# Reading a nanobody interface on a PadR-type regulator

The starting design is a 117-residue nanobody set against a transcription regulator PadR N-terminal domain-containing protein from Verrucomicrobiota. The structures and binding outcomes here are all computed predictions, not measurements.

Target sequence: MKVPSPTEFDLLSALGMREVSGRDLAKRYEEETGKSMSYGTLYTAMRRLKDGGWVTARDDEDGDRRVRYFKLSGAGATALPKLIKLQSDFALGEVVV

Starting nanobody: QVQLVESGGGLVQAGGSLRLSCAASGITFSIYAMAWYRQDPGKQRALVARISSRGVTTYDDSVKGRFTISRDNAKNTVHLQMNSLKPEDTAVYYCNAALGYFEDGYWGQGTQVTVSS

The two are predicted to dock like this:
């Protein structure tokens, strides 16, 4: 899997273990970071995360309803808690050489 | 061994205040989102207040302006200041620690808050 950018990492942390709509993900992102995000930026970042093996996406029914849902991949769900702990250790200068 | 230990619950008259505390051990506290949930008999636990690892707070609408969540990463504690208490605030309050929105977080045993009219 590709290492997430800082923004991608924050989106993964907001995503959690259940399937979430893009709208709810943007709300969670704000609750985690205090920052707002446009839907265009969100979907671009989520496409990169999907291509990097972190998430899966599904669309709702074709037609007038254009709702995209996201969830962690199996590999993403295993890796993300470990990455959160590693990033915290690295940011605190506690990484062992 | 992870432990979350709540304190500060009790019986209080309507209009009064309580301060709930939760002391955490066995985790790297600074990377966890901390939260207070309430549970009414026969119901699922409901979010009351949450504070992210970055200090961003979220409140249930019914407590906004009355309750304040805060965290002290140096002491590994989270607090809920409960002001202007109402009888409908009566519940068991649980401390929660989770990495983001993962459901696998840790829970305390709960502390009873009872608000008499």
């Amino acid at each position: 899997m590709k290492v997430p950018s800082p923004t991608e990492f924050d989106l993964l942390s907001a995503l959690g273990m259940r399937e979430v709509s893009g709208r709810d993900l943007a709300k969670r992102y704000e609750e985690e970071t205090g920052k707002s995000m446009s839907y265009g930026t969100l979907y671009t970042a989520m496409r990169r995360l999907k291509d990097g093996g972190w998430v899966t996406a599904r669309d709702d029914e074709d037609g007038d309803r254009r709702v995209r849902y996201f969830k962690l991949s199996g590999a993403g769900a295993t890796a993300l808690p470990k990455l959160i702990k590693l990033q915290s250790d690295f940011a605190l200068g506690e990484v062992v050489v | 061994q992870v432990q979350l230990v709540e304190s500060g619950g009790g019986l209080v008259q309507a209009g009064g205040s309580l301060r709930l505390s939760c002391a955490a051990s066995g985790i790297t506290f600074s990377i966890y989102a901390m939260a207070w949930y309430r549970q009414d008999p026969g119901k699922q636990r409901a979010l009351v207040a949450r504070i992210s690892s970055r200090g961003v707070t979220t409140y249930d609408d019914s407590v906004k302006g009355r309750f304040t969540i805060s965290r002290d990463n140096a002491k590994n504690t989270v607090h809920l200041q409960m002001n202007s208490l109402k009888p409908e605030d009566t519940a068991v309050y649980y401390c929660n620690a989770a990495l983001g929105y993962f459901e696998d977080g840790y829970w305390g045993q709960g502390t009873q808050v009872t608000v008499s009219s």

Numbering runs sequentially along each chain and follows no antibody scheme. The nanobody's CDR2 sits at the end of a target helix. Its Arg50 forms a salt bridge with the target's Glu32, and its Ser52 hydrogen-bonds to that glutamate's backbone. Beside them, Arg54 pairs with the target's Asp10, while Val56 lies over target residues 31 to 34.

In CDR3, Tyr101 hydrogen-bonds to the target's Ser13 and Glu31, Leu99 rests on the target's Ile84, and Phe102 covers the target's Met17, Leu80 and Ile84. In CDR1, Ile31 leans on the target's Ser88. Each variant is made from the best design so far, the parent, and compared with it.

## 1. Val56 to Arg, Phe102 to Asp

With Val56 to Arg and Phe102 to Asp, the predicted verdict is strongly detrimental. The model finds no reliable placement for this variant, so only the old contacts can guide us. Arginine might suit the acidic neighbourhood around the target's Glu31, but aspartate puts a charge where a ring covers the target's Met17, Leu80 and Ile84. That seems the likelier culprit, and the starting design remains the parent.

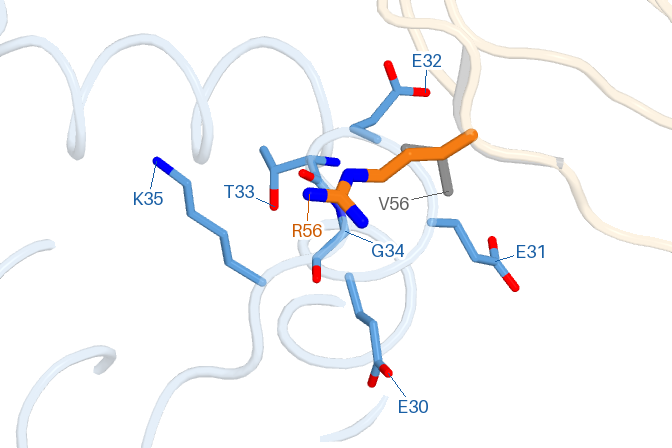
Val56 to Arg, laid onto the parent's pose near the target's Glu31, Thr33 and Gly34, with the old side chain gray, the new one orange and target residues blue. Only one of the repeated predictions is pictured each time, with dashes for its possible hydrogen bonds; the discussion ignores those that don't recur across predictions.

## 2. Thr28 to Ala, Arg54 to Asn, Leu99 to Phe

In terms of predicted binding, Thr28 to Ala, Arg54 to Asn and Leu99 to Phe together improve on the parent. Phe99 reaches the target's Phe9, Ser13, Leu80 and Ile84, where leucine met only Ile84. Ala28 settles against the target's Ser88 and gains a backbone hydrogen bond. Asn54 gives up the salt bridge to the target's Asp10, but bonds to the backbone of its Glu32 and removes a positive charge from beside its Lys35.

Elsewhere, the binder's Glu103 gains a salt bridge to the target's Arg18, while Ile31 leaves the target's Ser88 and Val56 leaves its Gly34. Any of the swaps could contribute, and all three carry forward.

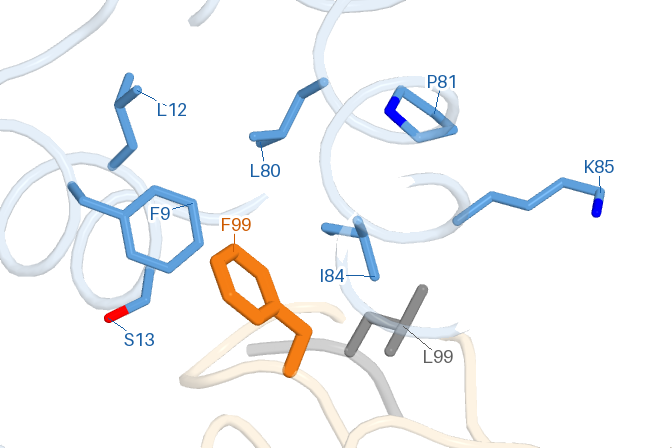
Leu99 to Phe, among the target's Phe9, Ser13, Leu80 and Ile84.

## 3. Gly26 to Ala, Asn54 to Trp

Bearing Gly26 to Ala and Asn54 to Trp, the binder is predicted to hold the target about as strongly as before. Tryptophan spreads over the target's Asp10, Glu32, Thr33 and Lys35 but loses asparagine's hydrogen bond, perhaps an even trade. Ala26 only grazes the target, and the extra packing by the binder's Ala28 and Ile31 brings no net gain. Neither swap is kept.

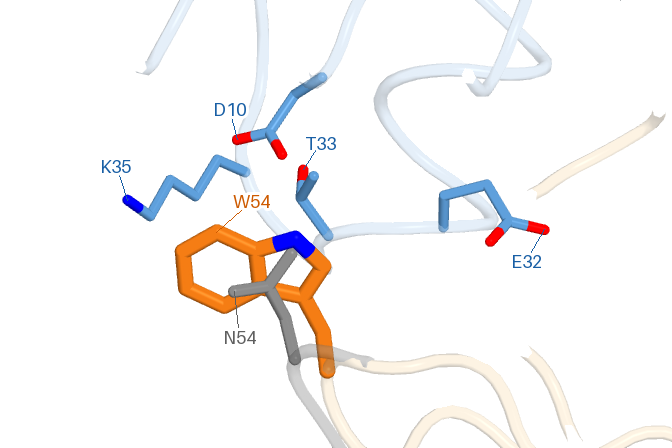
Asn54 to Trp, beside the target's Asp10, Glu32, Thr33 and Lys35.

## 4. Ala28 to Thr, Ser30 to Arg, Phe102 to Asp

Combining Ala28 to Thr, Ser30 to Arg and Phe102 to Asp gives a binder expected to fall far short of the parent. No dependable pose emerges. The starting design accommodated Thr28, and Ser30 has no steady contact to lose. Suspicion again falls on Asp102, which replaces a ring lying against the target's Ser13, Gly16, Met17, Leu72 and Leu80.

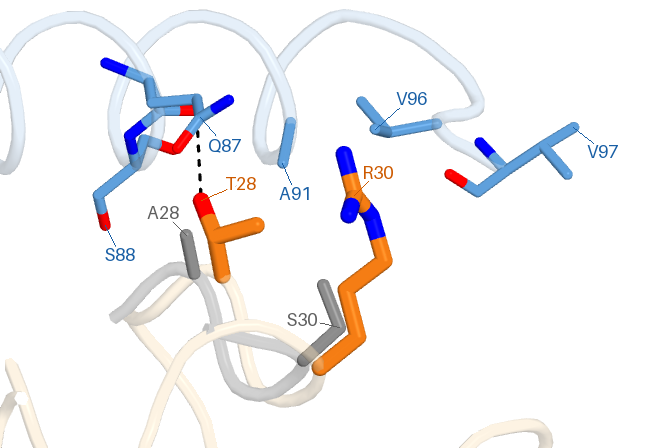
Ala28 to Thr and Ser30 to Arg, with the target's Gln87, Ser88 and Ala91.

## 5. Ala28 to Pro, Phe99 to Met, Tyr101 to Asp

If Ala28 to Pro, Phe99 to Met and Tyr101 to Asp are applied, predicted binding drops sharply. The complex cannot be modelled with confidence, and each swap has a plausible cost. Proline constrains the backbone that bonds to the target's Ser88, and methionine replaces a flat ring with a flexible chain. Aspartate strips away tyrosine's packing and brings negative charge toward the target's Glu31 and Glu32.

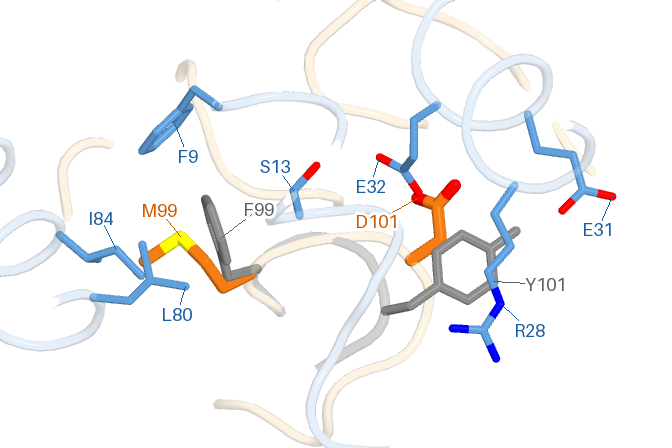
Tyr101 to Asp and Phe99 to Met, laid onto the parent's pose near the target's Phe9, Ser13, Glu31 and Glu32.

## 6. Ile27 to Leu, Gly100 to Val, Tyr101 to Trp

Ile27 to Leu, Gly100 to Val and Tyr101 to Trp are predicted to reduce affinity greatly. The binder's position becomes uncertain. Ile27 and Gly100 only brush the target, but a branched valine may crowd the loop or alter its shape. Tryptophan is bulkier than tyrosine and lacks its hydroxyl, so it may not reproduce the hydrogen bond to the target's Glu31.

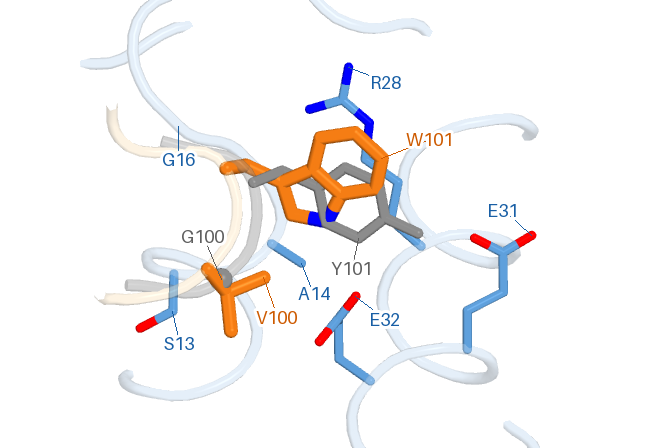
Tyr101 to Trp and Gly100 to Val, with the target's Ser13, Arg28, Glu31 and Glu32.

## 7. Phe99 to Gly, Tyr101 to Trp

For Phe99 to Gly with Tyr101 to Trp, the computed verdict is heavily unfavorable. Again there is no trustworthy pose. Glycine removes the whole side chain that lies against the target's Phe9, Leu80 and Ile84, and probably loosens CDR3. Trp101 has now appeared in two poor variants, though never on its own.

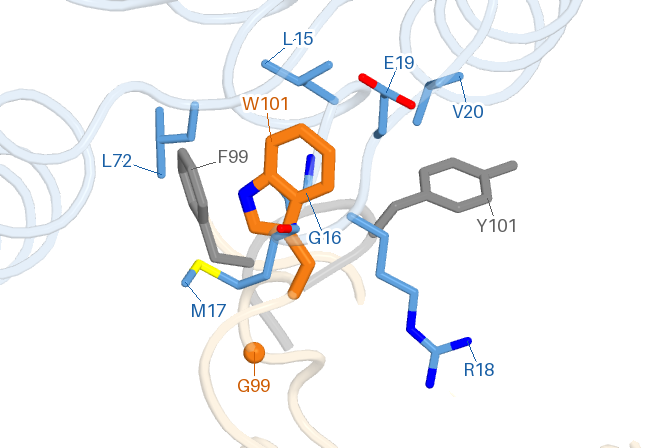
Tyr101 to Trp and Phe99 to Gly, laid onto the parent's pose, with the target's Gly16, Met17, Arg18 and Leu72.

## 8. Ala28 to Pro, Phe99 to Glu

For modelled binding, Ala28 to Pro with Phe99 to Glu is a long step backward. The variant has no settled placement. Glutamate would have to shed water to sit among the target's Phe9, Leu80 and Ile84, none of which can balance its charge. Proline may add to the cost in CDR1.

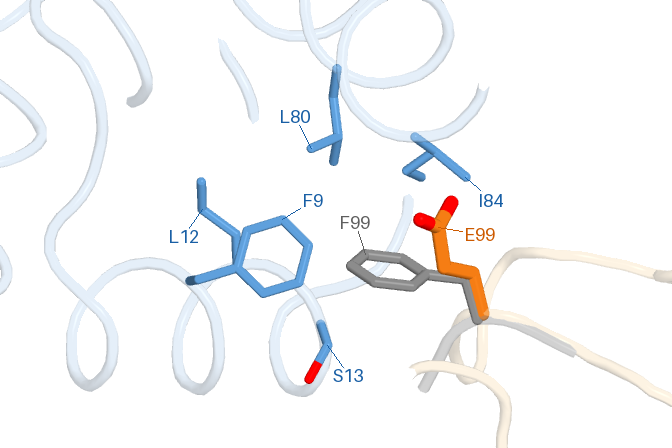
Phe99 to Glu, laid onto the parent's pose among the target's Phe9, Leu80 and Ile84.

## 9. Ala28 to Gly, Asn54 to Tyr

Bearing Ala28 to Gly and Asn54 to Tyr, the binder is predicted to grip the target more strongly. Tyr54 packs against the target's Asp10, Glu32 and Thr33 and hydrogen-bonds to Asp10. It thus offers both a broad ring and a polar bond, whereas Trp54 offered packing alone.

Gly28 adds a backbone-to-backbone hydrogen bond with the target's Ser88. The binder's Ile31 and Tyr32 now also meet that serine, and Ile31 reaches the target's Gln87, suggesting that losing a methyl lets CDR1 sit closer. The credit cannot be divided, and both swaps pass into the new parent.

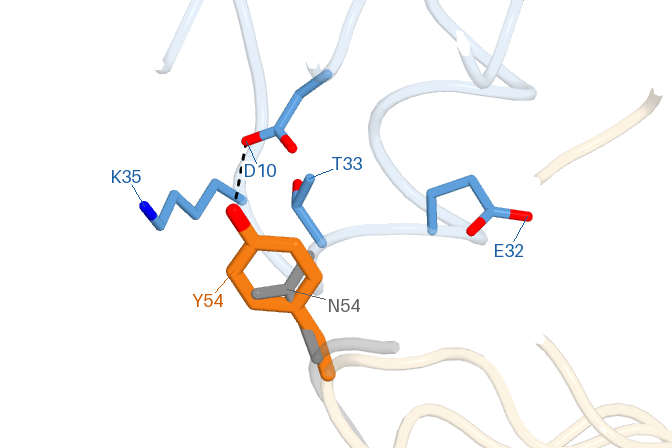
Asn54 to Tyr, beside the target's Asp10, Glu32 and Thr33.

## 10. Phe99 to Thr, Phe102 to Leu

With Phe99 to Thr and Phe102 to Leu, the binder is expected to underperform the parent. Thr99 keeps the target's Ile84 but loses its Phe9 and Ser13. Leu102 holds the target's Gly16, Met17 and Leu80, and trades Leu72 for Ile84. These smaller, uncharged side chains preserve a pose but probably cover the hydrophobic surface less fully.

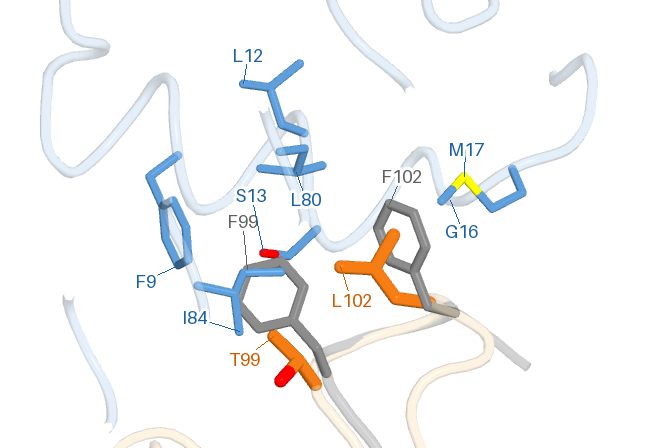
Phe102 to Leu and Phe99 to Thr, with the target's Phe9, Met17, Leu80 and Ile84.

## 11. Ile31 to Leu, Tyr54 to Arg, Glu103 to Phe

Apply Ile31 to Leu, Tyr54 to Arg and Glu103 to Phe, and predicted binding falls steeply. Arg54 restores the salt bridge to the target's Asp10 but gives up tyrosine's packing on Asp10 and Glu32. Phe103 exchanges the salt bridge with the target's Arg18 for contact with its Met17.

Leu31 slips off the target's Ser88, Gly28 loses its backbone-to-backbone bond there, and Phe102 leaves the target's Leu72. With losses in all three loops, no single swap can be blamed.

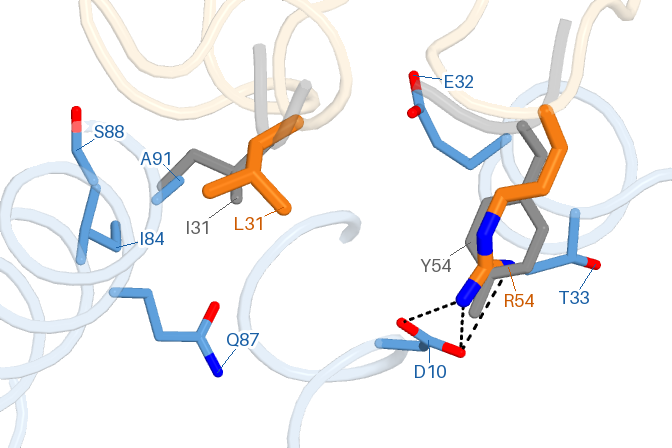
Tyr54 to Arg and Ile31 to Leu, with the target's Asp10, Thr33, Gln87 and Ser88.

## 12. Tyr32 to Asp, Tyr54 to Arg

Tyr32 to Asp with Tyr54 to Arg is a strongly affinity-reducing change in the model. No convincing complex results. The binder loses one ring from the target's Ser88 and another from its Asp10, Glu32 and Thr33. Since the starting design held a pose with Arg54, arginine alone is unlikely to explain this.

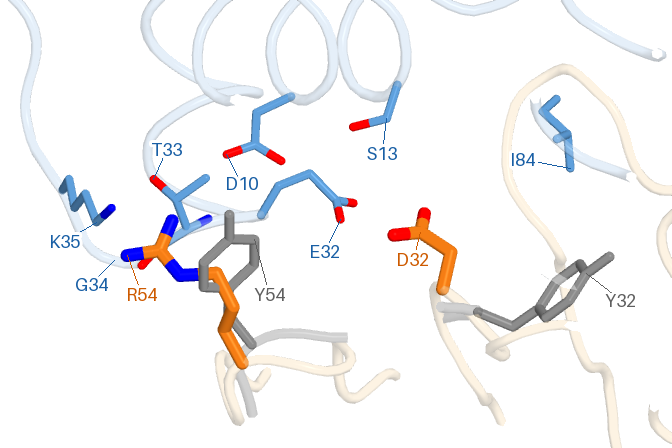
Tyr54 to Arg and Tyr32 to Asp, laid onto the parent's pose near the target's Asp10, Glu32, Lys35 and Ile84.

## 13. Ile27 to Ser, Arg50 to Ile, Phe99 to Ser

Taking Ile27 to Ser, Arg50 to Ile and Phe99 to Ser together, the predicted verdict is severely detrimental. The model cannot place the binder reliably. Isoleucine cannot make the salt bridge to the target's Glu32, and Ser99 is probably too small and polar to cover the target's Phe9 and Ile84. Position 27 has little direct contact to lose.

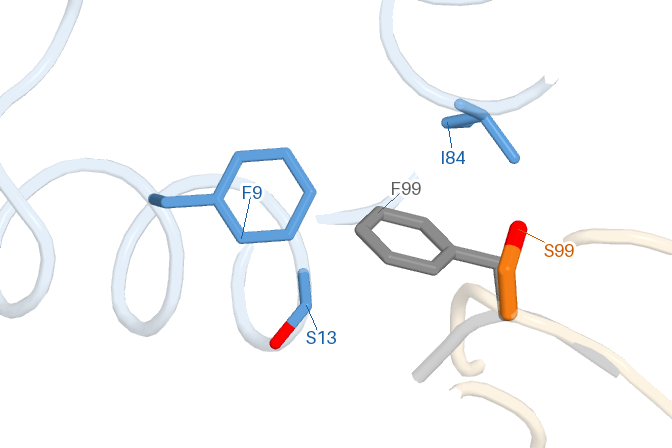
Phe99 to Ser, laid onto the parent's pose by the target's Phe9, Ser13 and Ile84.

## 14. Ser52 to Lys, Val56 to Ser, Phe102 to His

In predicted binding, Ser52 to Lys, Val56 to Ser and Phe102 to His land far behind the parent. The pose is unresolved. Lysine complements the target's Glu32 in charge, but may be too long for the spot where serine bonds to its backbone. Ser56 offers less surface to the target's Glu31, and His102 brings a polar ring to its Met17, Leu72 and Leu80.

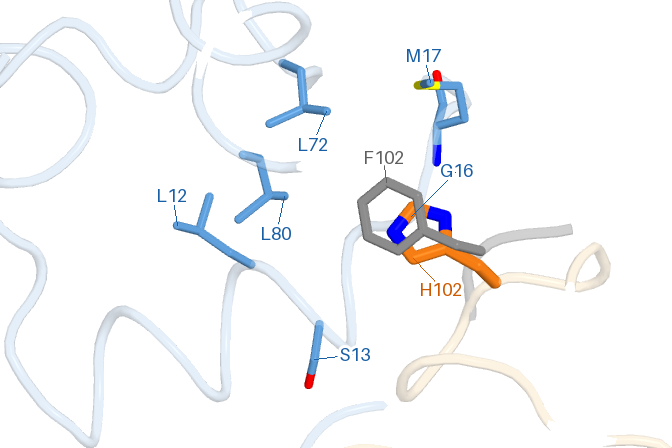
Phe102 to His, laid onto the parent's pose among the target's Gly16, Met17, Leu72 and Leu80.

## 15. Ile31 to Val, Phe99 to Trp, Gly100 to Ile

Carrying Ile31 to Val, Phe99 to Trp and Gly100 to Ile, the binder is expected to bind much less strongly. Locally, Trp99 looks comfortable, keeping phenylalanine's contacts and adding a hydrogen bond to the target's Ser13. Ile100 gains packing on the target's Glu32, while Val31 loses its Gln87.

The neighbouring Tyr101, however, loses its hydrogen bonds to both Ser13 and Glu31 of the target, and Val56 also leaves that glutamate. My inference is that the added bulk displaces CDR3, costing more than the new contacts repay.

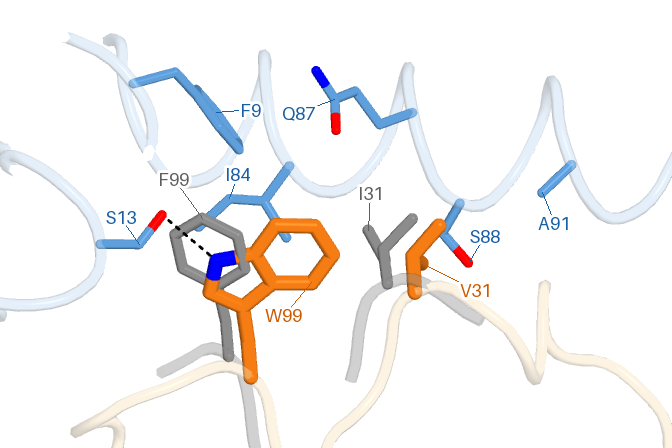
Phe99 to Trp and Ile31 to Val, with the target's Phe9, Ser13, Ile84 and Gln87.

## 16. Ile27 to Leu, Ser52 to Asp

With Ile27 to Leu and Ser52 to Asp, the binder is computed to perform far below the parent. It finds no secure pose. Aspartate would press a negative charge against the target's Glu32, a plausible source of repulsion. Leu27 looks milder, although it also appeared in variant 6 and cannot be cleared.

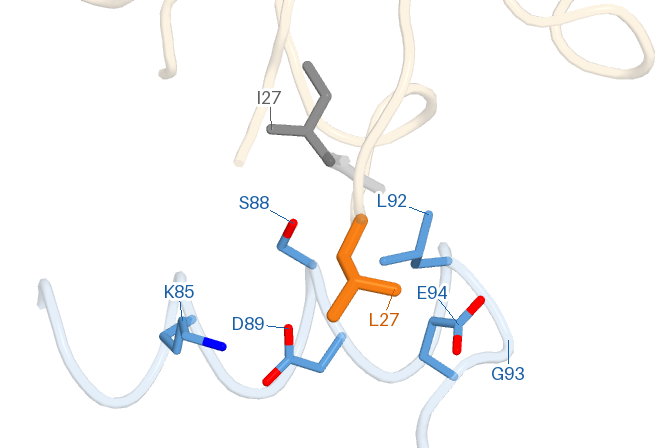
Ile27 to Leu, laid onto the parent's pose near the target's Ser88 and Leu92.

## 17. Phe99 to Leu, Asp104 to Glu

If Phe99 to Leu and Asp104 to Glu are introduced, predicted binding goes down. Leucine still meets the target's Phe9, Ser13 and Ile84, and position 104 makes no steady contact in either form. The binder's Tyr32 leaves the target's Ser88, while Phe102 gains its Ser13. These shifts explain little, though leucine may fill the site less well than a ring does.

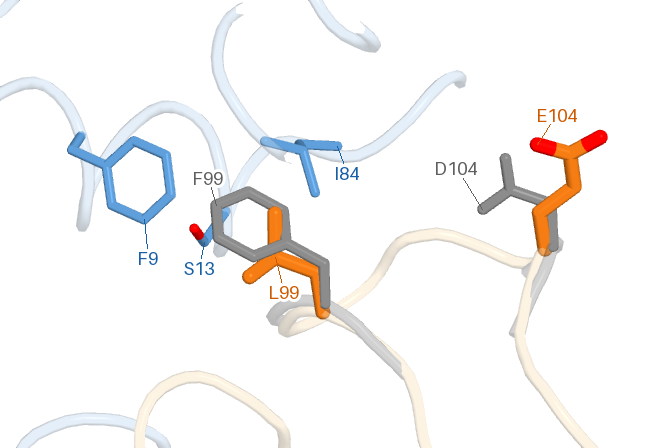
Phe99 to Leu and Asp104 to Glu, with the target's Phe9, Ser13 and Ile84.

## 18. Gly26 to Ser, Tyr32 to Glu, Tyr101 to His

Gly26 to Ser, Tyr32 to Glu and Tyr101 to His together cause a large predicted loss of affinity. His101 retains tyrosine's contacts and adds packing and a hydrogen bond with the target's Glu32. The visible losses lie in CDR1, where the binder's Ser26 and Glu32 make no steady contact and Gly28 loses its backbone-to-backbone bond with the target's Ser88. That points toward CDR1, without clearing histidine.

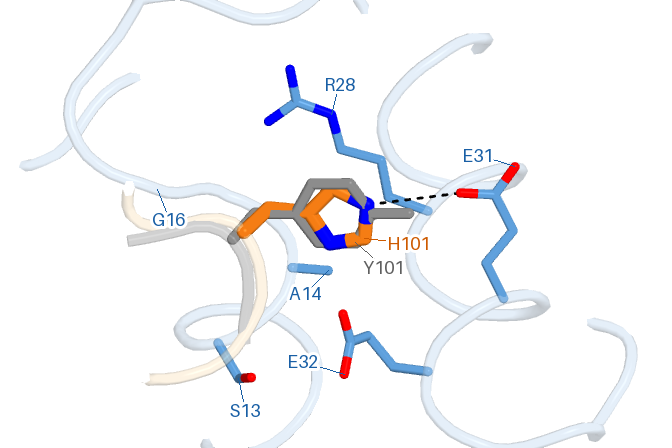
Tyr101 to His, among the target's Ser13, Ala14, Arg28, Glu31 and Glu32.

## 19. Tyr32 to Arg, Ser52 to Lys, Gly100 to Asp

For Tyr32 to Arg, Ser52 to Lys and Gly100 to Asp, the modelled verdict is strongly unfavorable. No reliable arrangement emerges. Arginine removes the ring resting on the target's Ser88, while Lys52 may crowd the target's Glu32 and Asp100 may repel it. Both charges have now fared poorly at position 52, always alongside other swaps, which hints that a small neutral residue fits best.

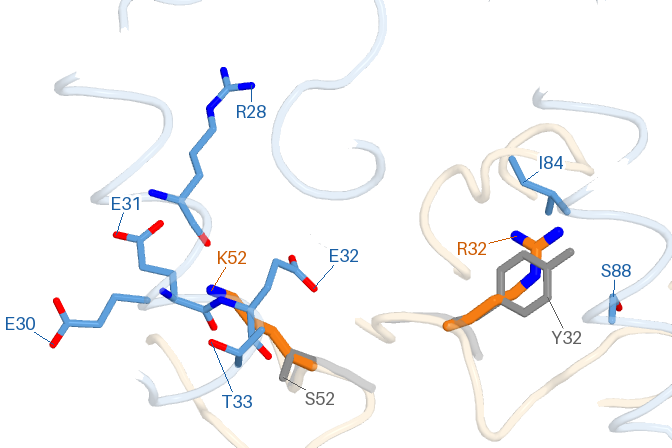
Ser52 to Lys and Tyr32 to Arg, laid onto the parent's pose near the target's Glu31, Glu32 and Ser88.

## The resulting design

The best design is variant 9, which differs from the start by Thr28 to Gly, Arg54 to Tyr and Leu99 to Phe. It is predicted to bind far better than the starting nanobody, and its interface is modelled with confidence.

Final nanobody: QVQLVESGGGLVQAGGSLRLSCAASGIGFSIYAMAWYRQDPGKQRALVARISSYGVTTYDDSVKGRFTISRDNAKNTVHLQMNSLKPEDTAVYYCNAAFGYFEDGYWGQGTQVTVSS

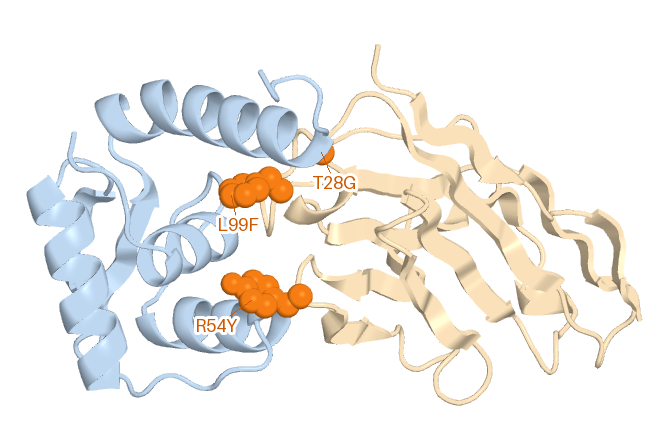
The whole final complex, with the target pale blue, the binder pale orange and the side chains that differ from the start as orange spheres.

## What this target wants

Every variant combines swaps, so preferences at single positions remain inferences. In CDR3, the predictions favor phenylalanine at 99, against the target's Phe9 and Ile84, and at 102, against its Met17, Leu72 and Leu80. Between them they favor Gly100 and Tyr101, the latter bonding to the target's Ser13 and Glu31. The binder's Glu103 supplies a partner for the target's Arg18.

In CDR2, they favor Arg50 and a small, neutral Ser52 at the target's Glu32, with Val56 against its Glu31. Position 54 does best with tyrosine, which both covers and hydrogen-bonds to the target's Asp10. In CDR1, they favor Gly28 with its backbone close to the target's Ser88, supported by Ile31 and Tyr32.

The predictions argue against charged, polar or smaller replacements at binder positions 99 and 102, side chains at 100, charges at 32 or 52, and proline at 28. They also disfavor gaining contacts at the expense of the backbone hydrogen bonds to the target's Ser13 and Ser88.